Client: The target is a DUF961 domain-containing protein from unclassified Blautia.

Target sequence: MKASMITSRRYPLEDFFSESVFVLTDITARRHFENGTATDQIDGYTYLATNAGNYRTVQIFVPDQLPVIEPKQLAELQENGENIFVEFISATVGAYYNRRSGLIEDSIRAESVKIVNEK

Starting nanobody, numbered sequentially: QVQLQESGGGLVQAGDSLRLSCAASGRTISTYAMGWFRQAPGKEREFVAGIGWSGEYTHYADFVKGRFTISRDNVKNTVYLQMNSLKPEDTAVYYCAAARYLWSVYNADAADYWGQGTQVTVSS

Modelled complex:
């Protein structure tokens, strides 16, 4: 049984967002899995981010890079009302079937992430 | 302002160890990510090691992995680089750097404050 051609194609993130800047709301580690079991290795970090232009919130995975800001520091800045703005480099959007949810979900991946508009 | 002063450099033989210190003044570094860079004559400044403000996140350049250890002591307002098994190619001026965010400390163009540097020379 073949996967759909639509589910195998990836599109540039800018096809969905004209504004490139996102407000960072959360960062979580993605652990490496071997044979279905999570290991202590970190594959990268998933960023929960809200687009500054249309206010849609998405999750974007960035492999191999350390978190752009420590999750504890992000939480502390948010408690003080400070926003962290980021841009994702070479980001693409795909679709996949999530067996746990039973839904077709977005898969958003970027090569890297950087902080912009630093205070 | 944060002022950074490196110390602990010197002339050693291959295989020796050195511990570099970076003392901060003006402000505490407890809210800064810290890093070490080095620059050999005729070469660009390159990242060596970095540590987040919490101490939880550390990162090392591939060429020093396993030989160097970065640490910090926020009470003493100091960051350290323990350098073991030194090689002649480690010869360089070593610089301490500070930045507000973790990502910024491993990018030389994004660091906010720099020290004056300390010379490390490793003879064969």
């Amino acid at each position: 049984m073949k996967a759909s051609m639509i589910t195998s194609r990836r599109y540039p993130l800018e096809d969905f967002f004209s504004e490139s800047v996102f407000v960072l709301t959360d960062i979580t580690a993605r652990r490496h899995f071997e044979n279905g079991t999570a290991t202590d290795q970190i594959d990268g970090y998933t960023y929960l981010a809200t687009n500054a232009g249309n206010y849609r919130t998405v999750q974007i995975f960035v492999p191999d890079q350390l978190p752009v800001i420590e999750p504890k520091q992000l939480a502390e800045l948010q408690e003080n009302g400070e926003n962290i703005f980021v841009e994702f480099i070479s980001a693409t959007v795909g679709a996949y079937y999530n067996r746990r949810s039973g839904l077709i979900e977005d898969s958003i991946r970027a090569e890297s992430v950087k902080i912009v508009n630093e205070k | 302002q944060v002022q950074l002063q490196e110390s602990g450099g010197g002339l050693v033989q291959a295989g020796d160890s050195l511990r570099l210190s970076c003392a901060a003044s003006g402000r505490t570094i407890s809210t800064y990510a810290m890093g070490w860079f080095r620059q050999a004559p005729g070469k660009e400044r390159e990242f060596v090691a970095g540590i987040g403000w919490s101490g939880e996140y550390t990162h090392y350049a591939d060429f020093v992995k396993g030989r160097f250890t970065i640490s910090r002591d926020n009470v003493k307002n100091t960051v350290y680089l323990q350098m073991n098994s030194l090689k002649p190619e480690d010869t360089a001026v070593y610089y301490c750097a500070a930045a507000r965010y973790l990502w910024s400390v491993y990018n030389a163009d994004a660091a906010d404050y720099w020290g004056q540097g300390t010379q490390v020379t490793v003879s064969s």

Consultant: Every structure and binding verdict here comes from computation, not from experiment.

Client: What happens with the nanobody edits Trp53 to His and His59 to Gly?

Consultant: Predicted affinity is about unchanged. In CDR2, His53 keeps the backbone hydrogen bond to target Glu70 and adds another, but loses tryptophan's packing on Lys72 and hydrogen bond to Gln73. Gly59 hardly reaches target Leu66, where histidine rested. Neither original ring seems essential, and the start remains the working design.

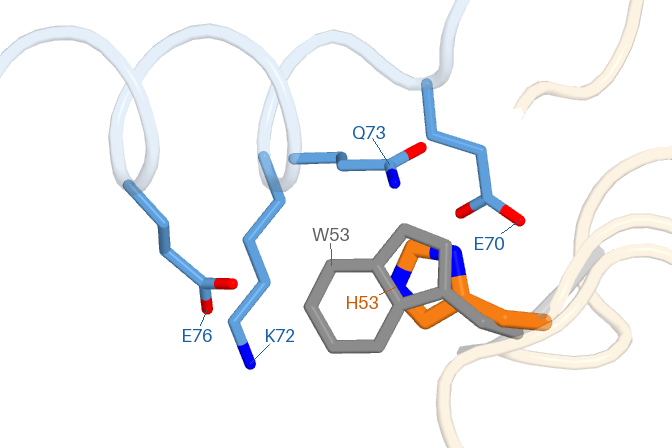
Trp53 to His near target Glu70, Lys72 and Gln73, with the old side chain gray, the new one orange and target residues blue. Here and below, any dashes link polar atoms that lie close in one sampled model; a bond that most other predictions lack is treated as absent in the text.

Client: And His59 to Trp alone?

Consultant: This mutant is level by the score, so His59 stays. Both rings lie against target Leu66, and the larger one finds no additional partner.

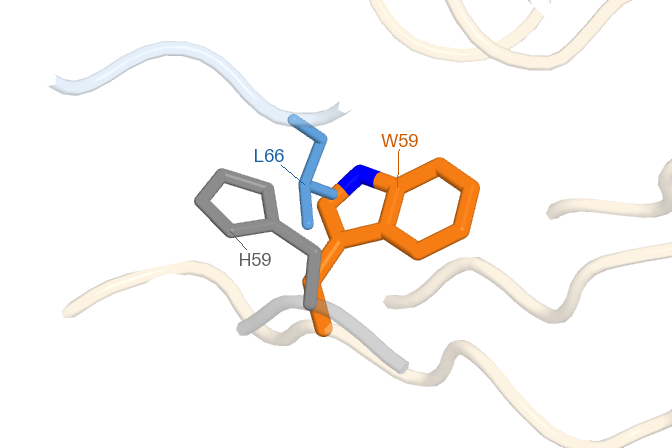
His59 to Trp beside target Leu66.

Client: How about Tyr57 to Phe with Tyr101 to Gly?

Consultant: Predicted affinity falls sharply, and no reliable pose emerges. In the working design, Tyr57 covers target Pro67, Glu70 and Pro71, while Tyr101 in CDR3 sits against Ile69, Ile84 and Ile115. Stripping the ring from those greasy isoleucines is a plausible cause, though position 57 also loses its hydroxyl.

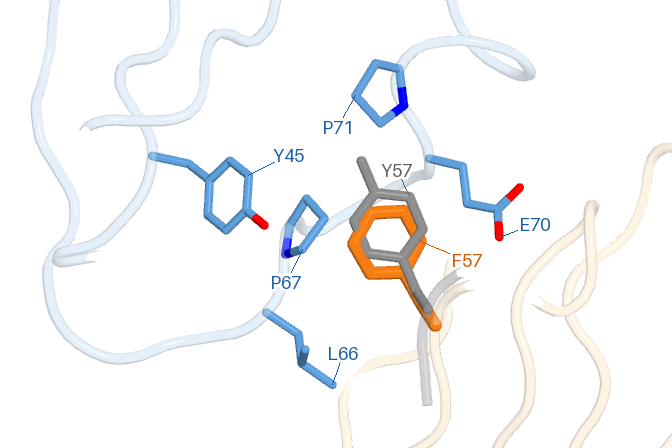
Tyr57 to Phe near target Pro67, Glu70 and Pro71.

Client: What about Tyr57 to Ile, Tyr101 to Asn and Tyr106 to Ser?

Consultant: That is a far poorer predicted binder, again without a trustworthy pose. Tyr106 only grazes target Leu66, so the other two rings probably matter more. Small, polar asparagine would be an awkward partner for the isoleucines, but the edits cannot be judged separately.

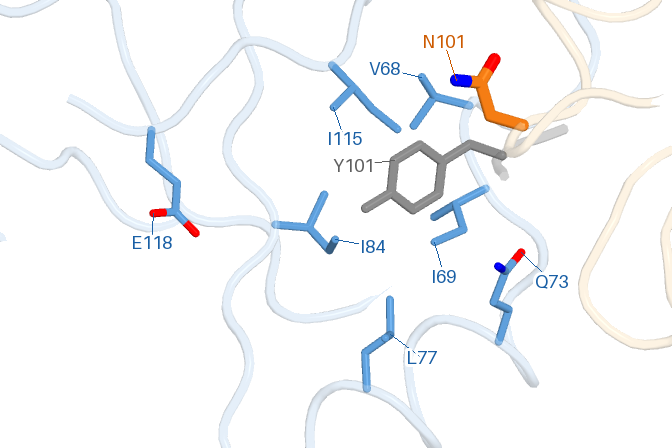
Tyr101 to Asn near target Ile69, Ile84 and Ile115.

Client: What do Ser104 to Glu and Tyr106 to Arg do?

Consultant: The mutant is predicted to bind more tightly and becomes the working design. The edited CDR3 residues explain little: Glu104 just brushes target Ile115, where serine had no stable partner, and Arg106 makes no lasting contact. However, the binder's Tyr57, Leu102 and Trp103 all gain packing on target Leu66, so the benefit may be indirect.

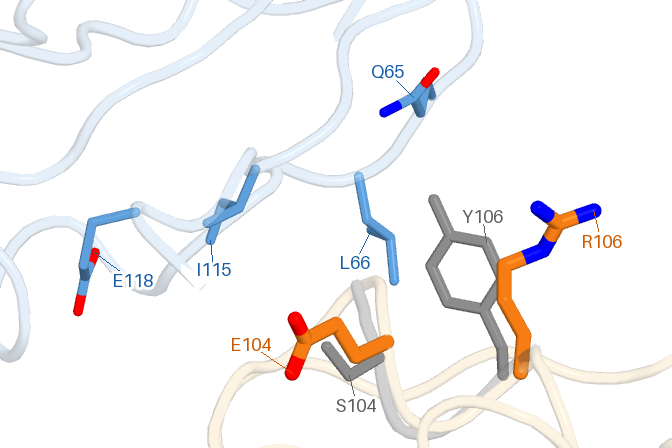
Ser104 to Glu and Tyr106 to Arg near target Gln65, Leu66, Ile115 and Glu118.

Client: And Trp103 to Ser?

Consultant: Predicted affinity rises, and the edit is carried forward. Tryptophan packed on target Gln65, Leu66 and Val68. Serine touches only Val68, keeping the backbone-to-backbone hydrogen bond and adding one from its hydroxyl to that backbone. Two salt bridges also appear: binder Glu104 with target Lys119, and binder Arg106 with target Asp64. Arg106 now rests on Leu66 too. Removing the bulky ring may let these neighbors settle against the target.

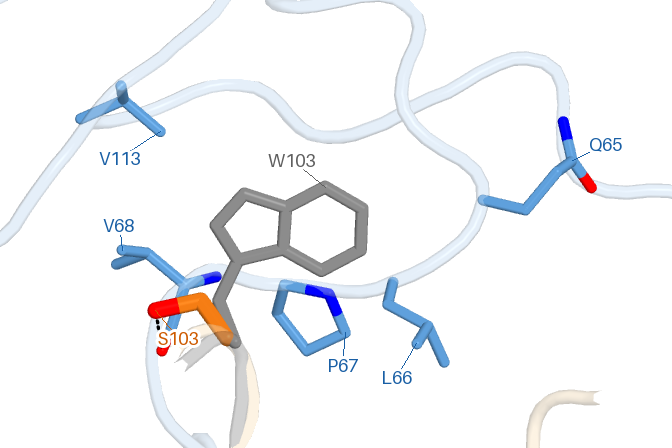
Trp103 to Ser near target Gln65, Leu66 and Val68.

Client: How does Trp53 to Lys with Tyr57 to Phe fare?

Consultant: It is far inferior by the score. The nanobody lands elsewhere, leaving the surface around target Glu70. Lys53 lies against target Ser20, and Phe57 against Glu19, Val21, Ala52, Phe85 and Glu118. This suggests the pair unsettles the original binding mode, without showing which edit is responsible.

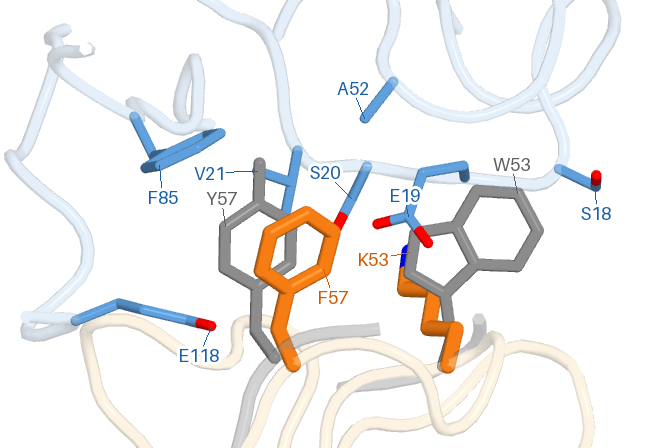
Trp53 to Lys and Tyr57 to Phe near target Glu19, Ser20, Val21 and Phe85, with the old binder laid onto the new pose.

Client: What about Glu104 to Lys?

Consultant: This mutant is predicted to bind more weakly, so glutamate stays. The salt bridge to target Lys119 disappears, and the new lysine scarcely meets Ile115. Binder Ala110 also loses its backbone hydrogen bond to Lys119, and Trp53 its packing on target Glu76. Reversing the charge probably turns attraction to Lys119 into repulsion.

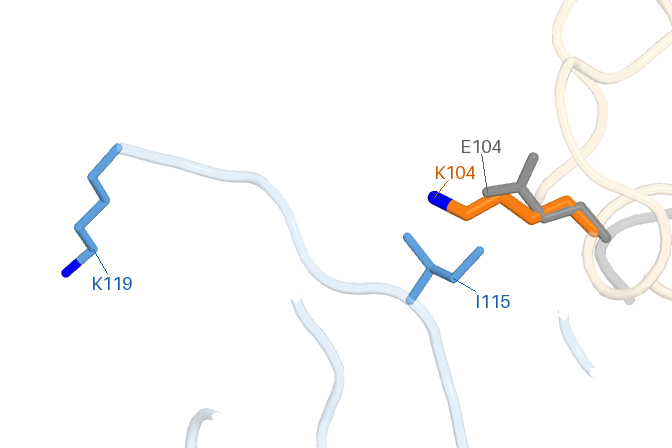
Glu104 to Lys near target Ile115 and Lys119.

Client: And Tyr57 to Asp with Leu102 to Ile?

Consultant: Predicted affinity falls steeply. Asp57 gives up tyrosine's packing on target Leu66, Pro67 and Pro71, and puts a negative charge beside Glu70. Ile102 touches Ile69 and Glu70, whereas leucine touched Leu66, Pro67 and Glu70. Binder Arg106 loses its bridge to Asp64, and Ser54 its backbone bond to Glu70. Aspartate looks the likelier cause, though the edits come together.

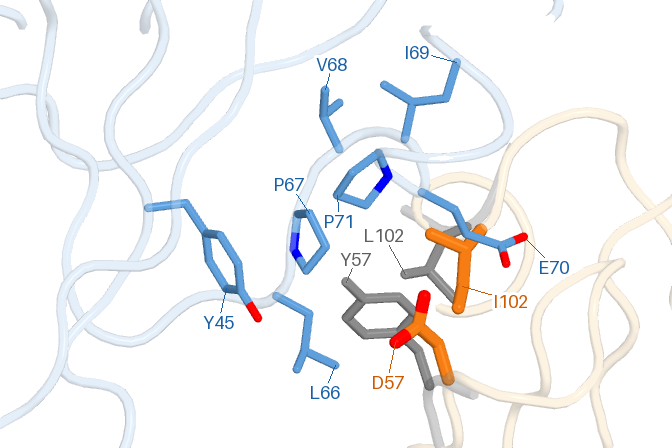
Tyr57 to Asp and Leu102 to Ile near target Leu66, Pro67, Ile69, Glu70 and Pro71.

Client: What comes of Ser54 to Tyr and Leu102 to Arg?

Consultant: The mutant is a much poorer predicted binder, with no dependable pose. In the working design, Ser54 hydrogen bonds to target Glu70, and Leu102 lies over Leu66 and Pro67. Tyrosine might crowd the first spot, or arginine's charge might sit badly on the nonpolar second.

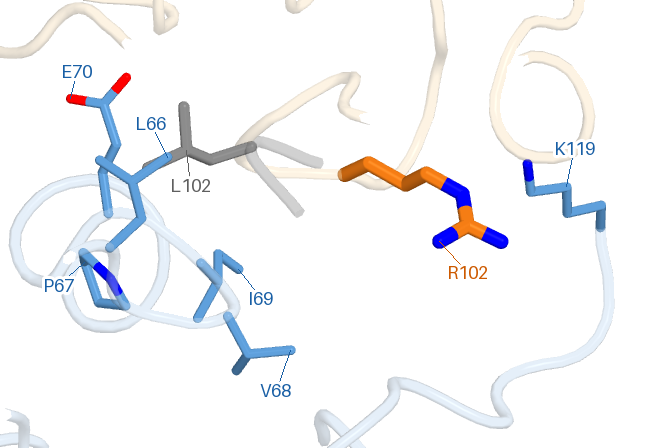
Leu102 to Arg near target Leu66, Pro67 and Glu70, with the mutant laid onto the earlier design's pose.

Client: How about Trp53 to Ser, Tyr101 to Phe and Ala110 to Gly?

Consultant: This mutant is superior by the score and becomes the working design. Ser53 sheds tryptophan's broad packing but hydrogen bonds to target Glu70 through both backbone and hydroxyl. Phe101 keeps all three isoleucine contacts and adds Gln73, while Gly110 retains the backbone bond to Lys119. Binder Ser54 loses its backbone bond to Glu70, and binder Glu56 no longer sits close to that like charge. Less repulsion, or a less polar ring among the isoleucines, could help, but no single edit can take the credit.

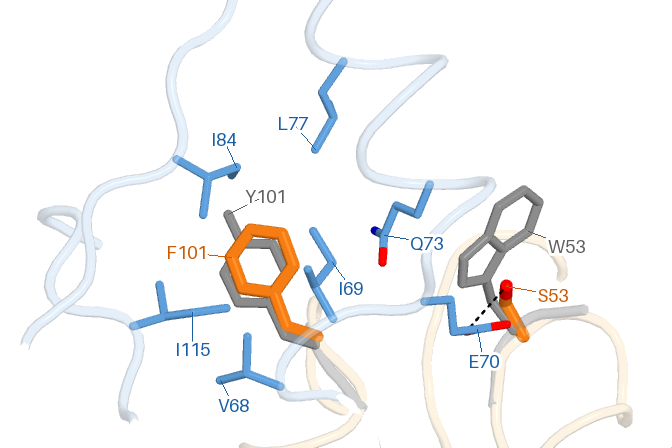
Trp53 to Ser and Tyr101 to Phe near target Ile69, Glu70, Gln73, Ile84 and Ile115.

Client: And Ser54 to His with Arg100 to Val?

Consultant: It is predicted to bind far more weakly. His54 gains contacts over serine, hydrogen bonding to target Glu70 and Glu76 and leaning on Lys72. Val100 keeps the backbone bond to Gln73 but cannot form arginine's salt bridge with Glu82, and binder Gly110 lets go of Lys119. Those losses may outweigh the gains.

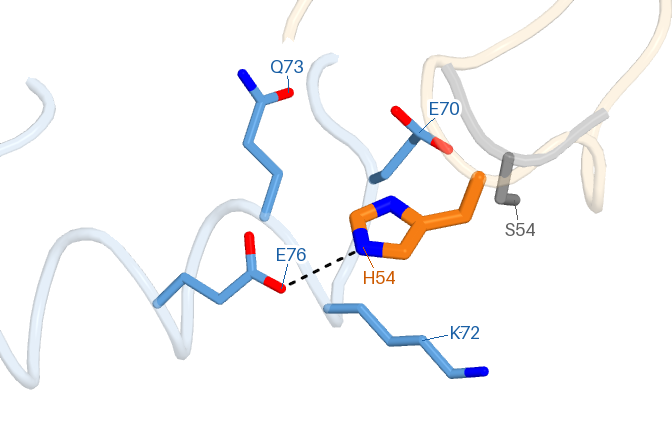
Ser54 to His near target Glu70, Lys72 and Glu76.

Client: What about Tyr57 to Thr and Ser103 to Asp?

Consultant: Predicted affinity falls a long way, and the model finds no convincing pose. Threonine is probably too short to cover the target's prolines as tyrosine does. Aspartate, unlike serine, also has no hydroxyl to donate a hydrogen bond to the backbone of target Val68. Either could contribute.

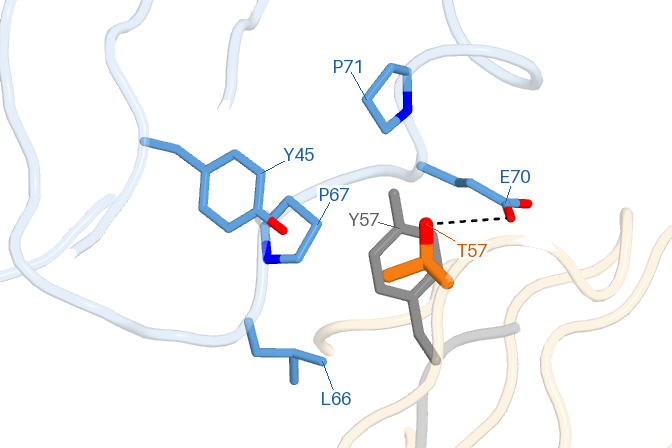
Tyr57 to Thr near target Leu66, Pro67, Glu70 and Pro71.

Client: What does Leu102 to Ile do by itself?

Consultant: Predicted affinity holds about steady, so leucine stays. Isoleucine keeps target Leu66 and Glu70 and trades Pro67 for Ile69, while binder Tyr57 slips off Leu66. Either hydrophobic shape seems acceptable, which points further toward Asp57 as the trouble in the earlier pairing.

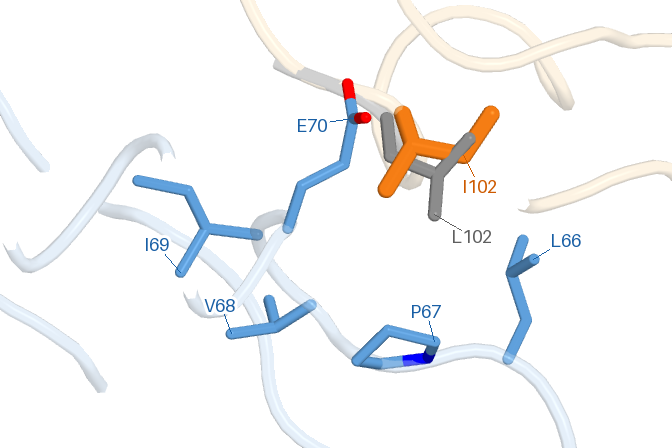
Leu102 to Ile near target Leu66, Pro67, Ile69 and Glu70.

Client: And Asn107 to Asp?

Consultant: The two designs are comparable by the score, and the edit is not kept. Neither side chain at this CDR3 position holds a contact with the target, so the added charge apparently has little to act on.

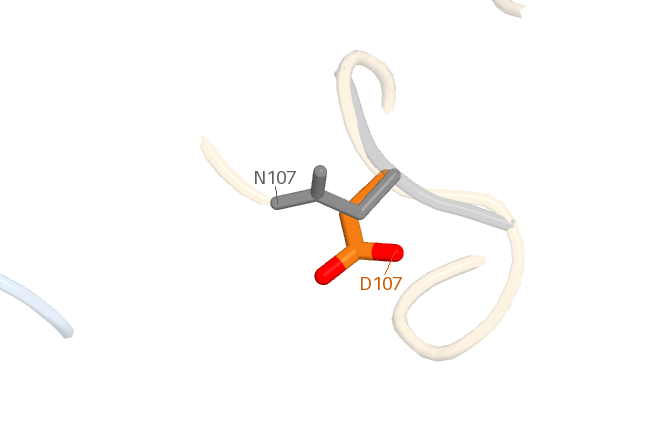
Asn107 to Asp, with no target residue close enough to draw.

Client: How does Tyr57 to Glu with Gly110 to Gln fare?

Consultant: It is a far poorer predicted binder. Gln110 preserves the backbone bond to target Lys119, but Glu57 only skims Tyr45, Pro67 and Glu70, where tyrosine packed from Leu66 to Pro71. Losing that ring and bringing an acid toward Glu70 is the more visible explanation, although Gln110 may contribute.

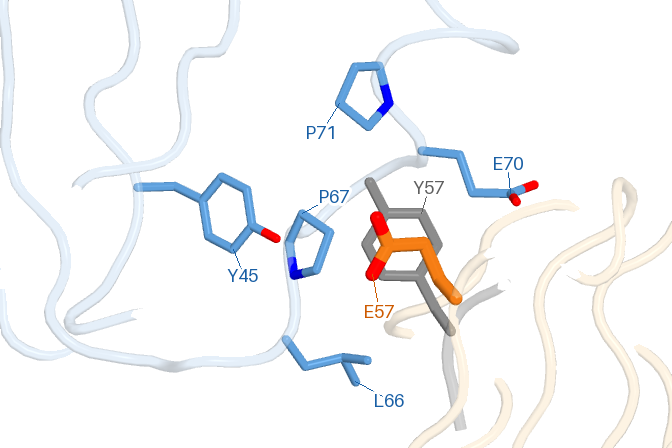
Tyr57 to Glu near target Tyr45, Pro67, Glu70 and Pro71.

Client: What about Thr58 to Tyr, His59 to Tyr and Arg100 to Asn?

Consultant: The mutant is greatly inferior by the score. Tyr58 loses threonine's faint touch on target Leu66, while Tyr59 packs there as histidine does. Asn100 keeps the backbone bond to Gln73 but forfeits the salt bridge to Glu82. The Val100 mutant loses that bridge too, suggesting it matters, though neither mutant isolates it.

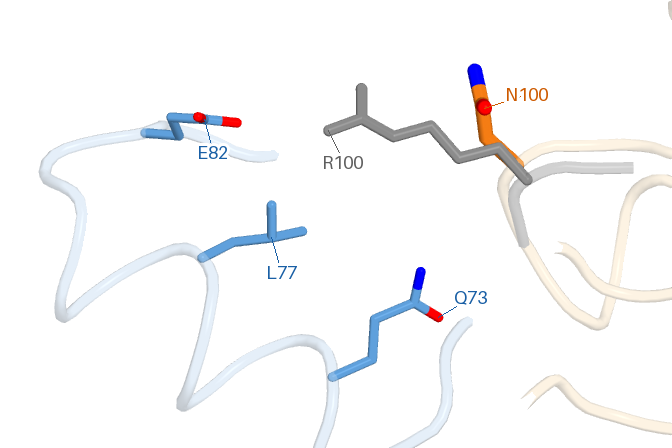
Arg100 to Asn near target Gln73, Leu77 and Glu82.

Client: Which design comes out best overall?

Consultant: The working design carrying Trp53 to Ser, Tyr101 to Phe, Trp103 to Ser, Ser104 to Glu, Tyr106 to Arg and Ala110 to Gly. It is a far better predicted binder than the start, with a confidently modelled interface.

Final sequence: QVQLQESGGGLVQAGDSLRLSCAASGRTISTYAMGWFRQAPGKEREFVAGIGSSGEYTHYADFVKGRFTISRDNVKNTVYLQMNSLKPEDTAVYYCAAARFLSEVRNADGADYWGQGTQVTVSS

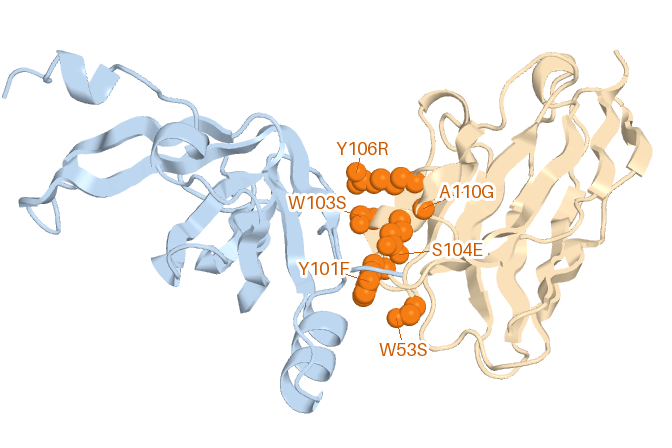
The final complex, with the target pale blue, the binder pale orange and the side chains that differ from the start as orange spheres.

Client: So what does this target want from a binder?

Consultant: The predictions favor nonpolar cover for the target's Leu66 to Pro71 stretch and nearby isoleucines. That means tyrosine at binder position 57, an aromatic ring at 101 against Ile69, Ile84 and Ile115, and leucine or isoleucine at 102. Small hydrogen-bonding side chains suit 103 and 53, where serines reach target Val68 and Glu70.

Around this core they favor complementary charges: binder Arg100 with target Glu82, Arg106 with Asp64, and Glu104 and Asp112 with Lys119. Binder positions 59 and 107 appear tolerant.

They disfavor lysine at 104 and bulky tryptophan at 103. Replacing Tyr57, especially with an acid, removing the ring at 101, losing Arg100, enlarging Ser54 or putting a charge at 102 or 103 also looks risky, though that evidence comes only from combined edits.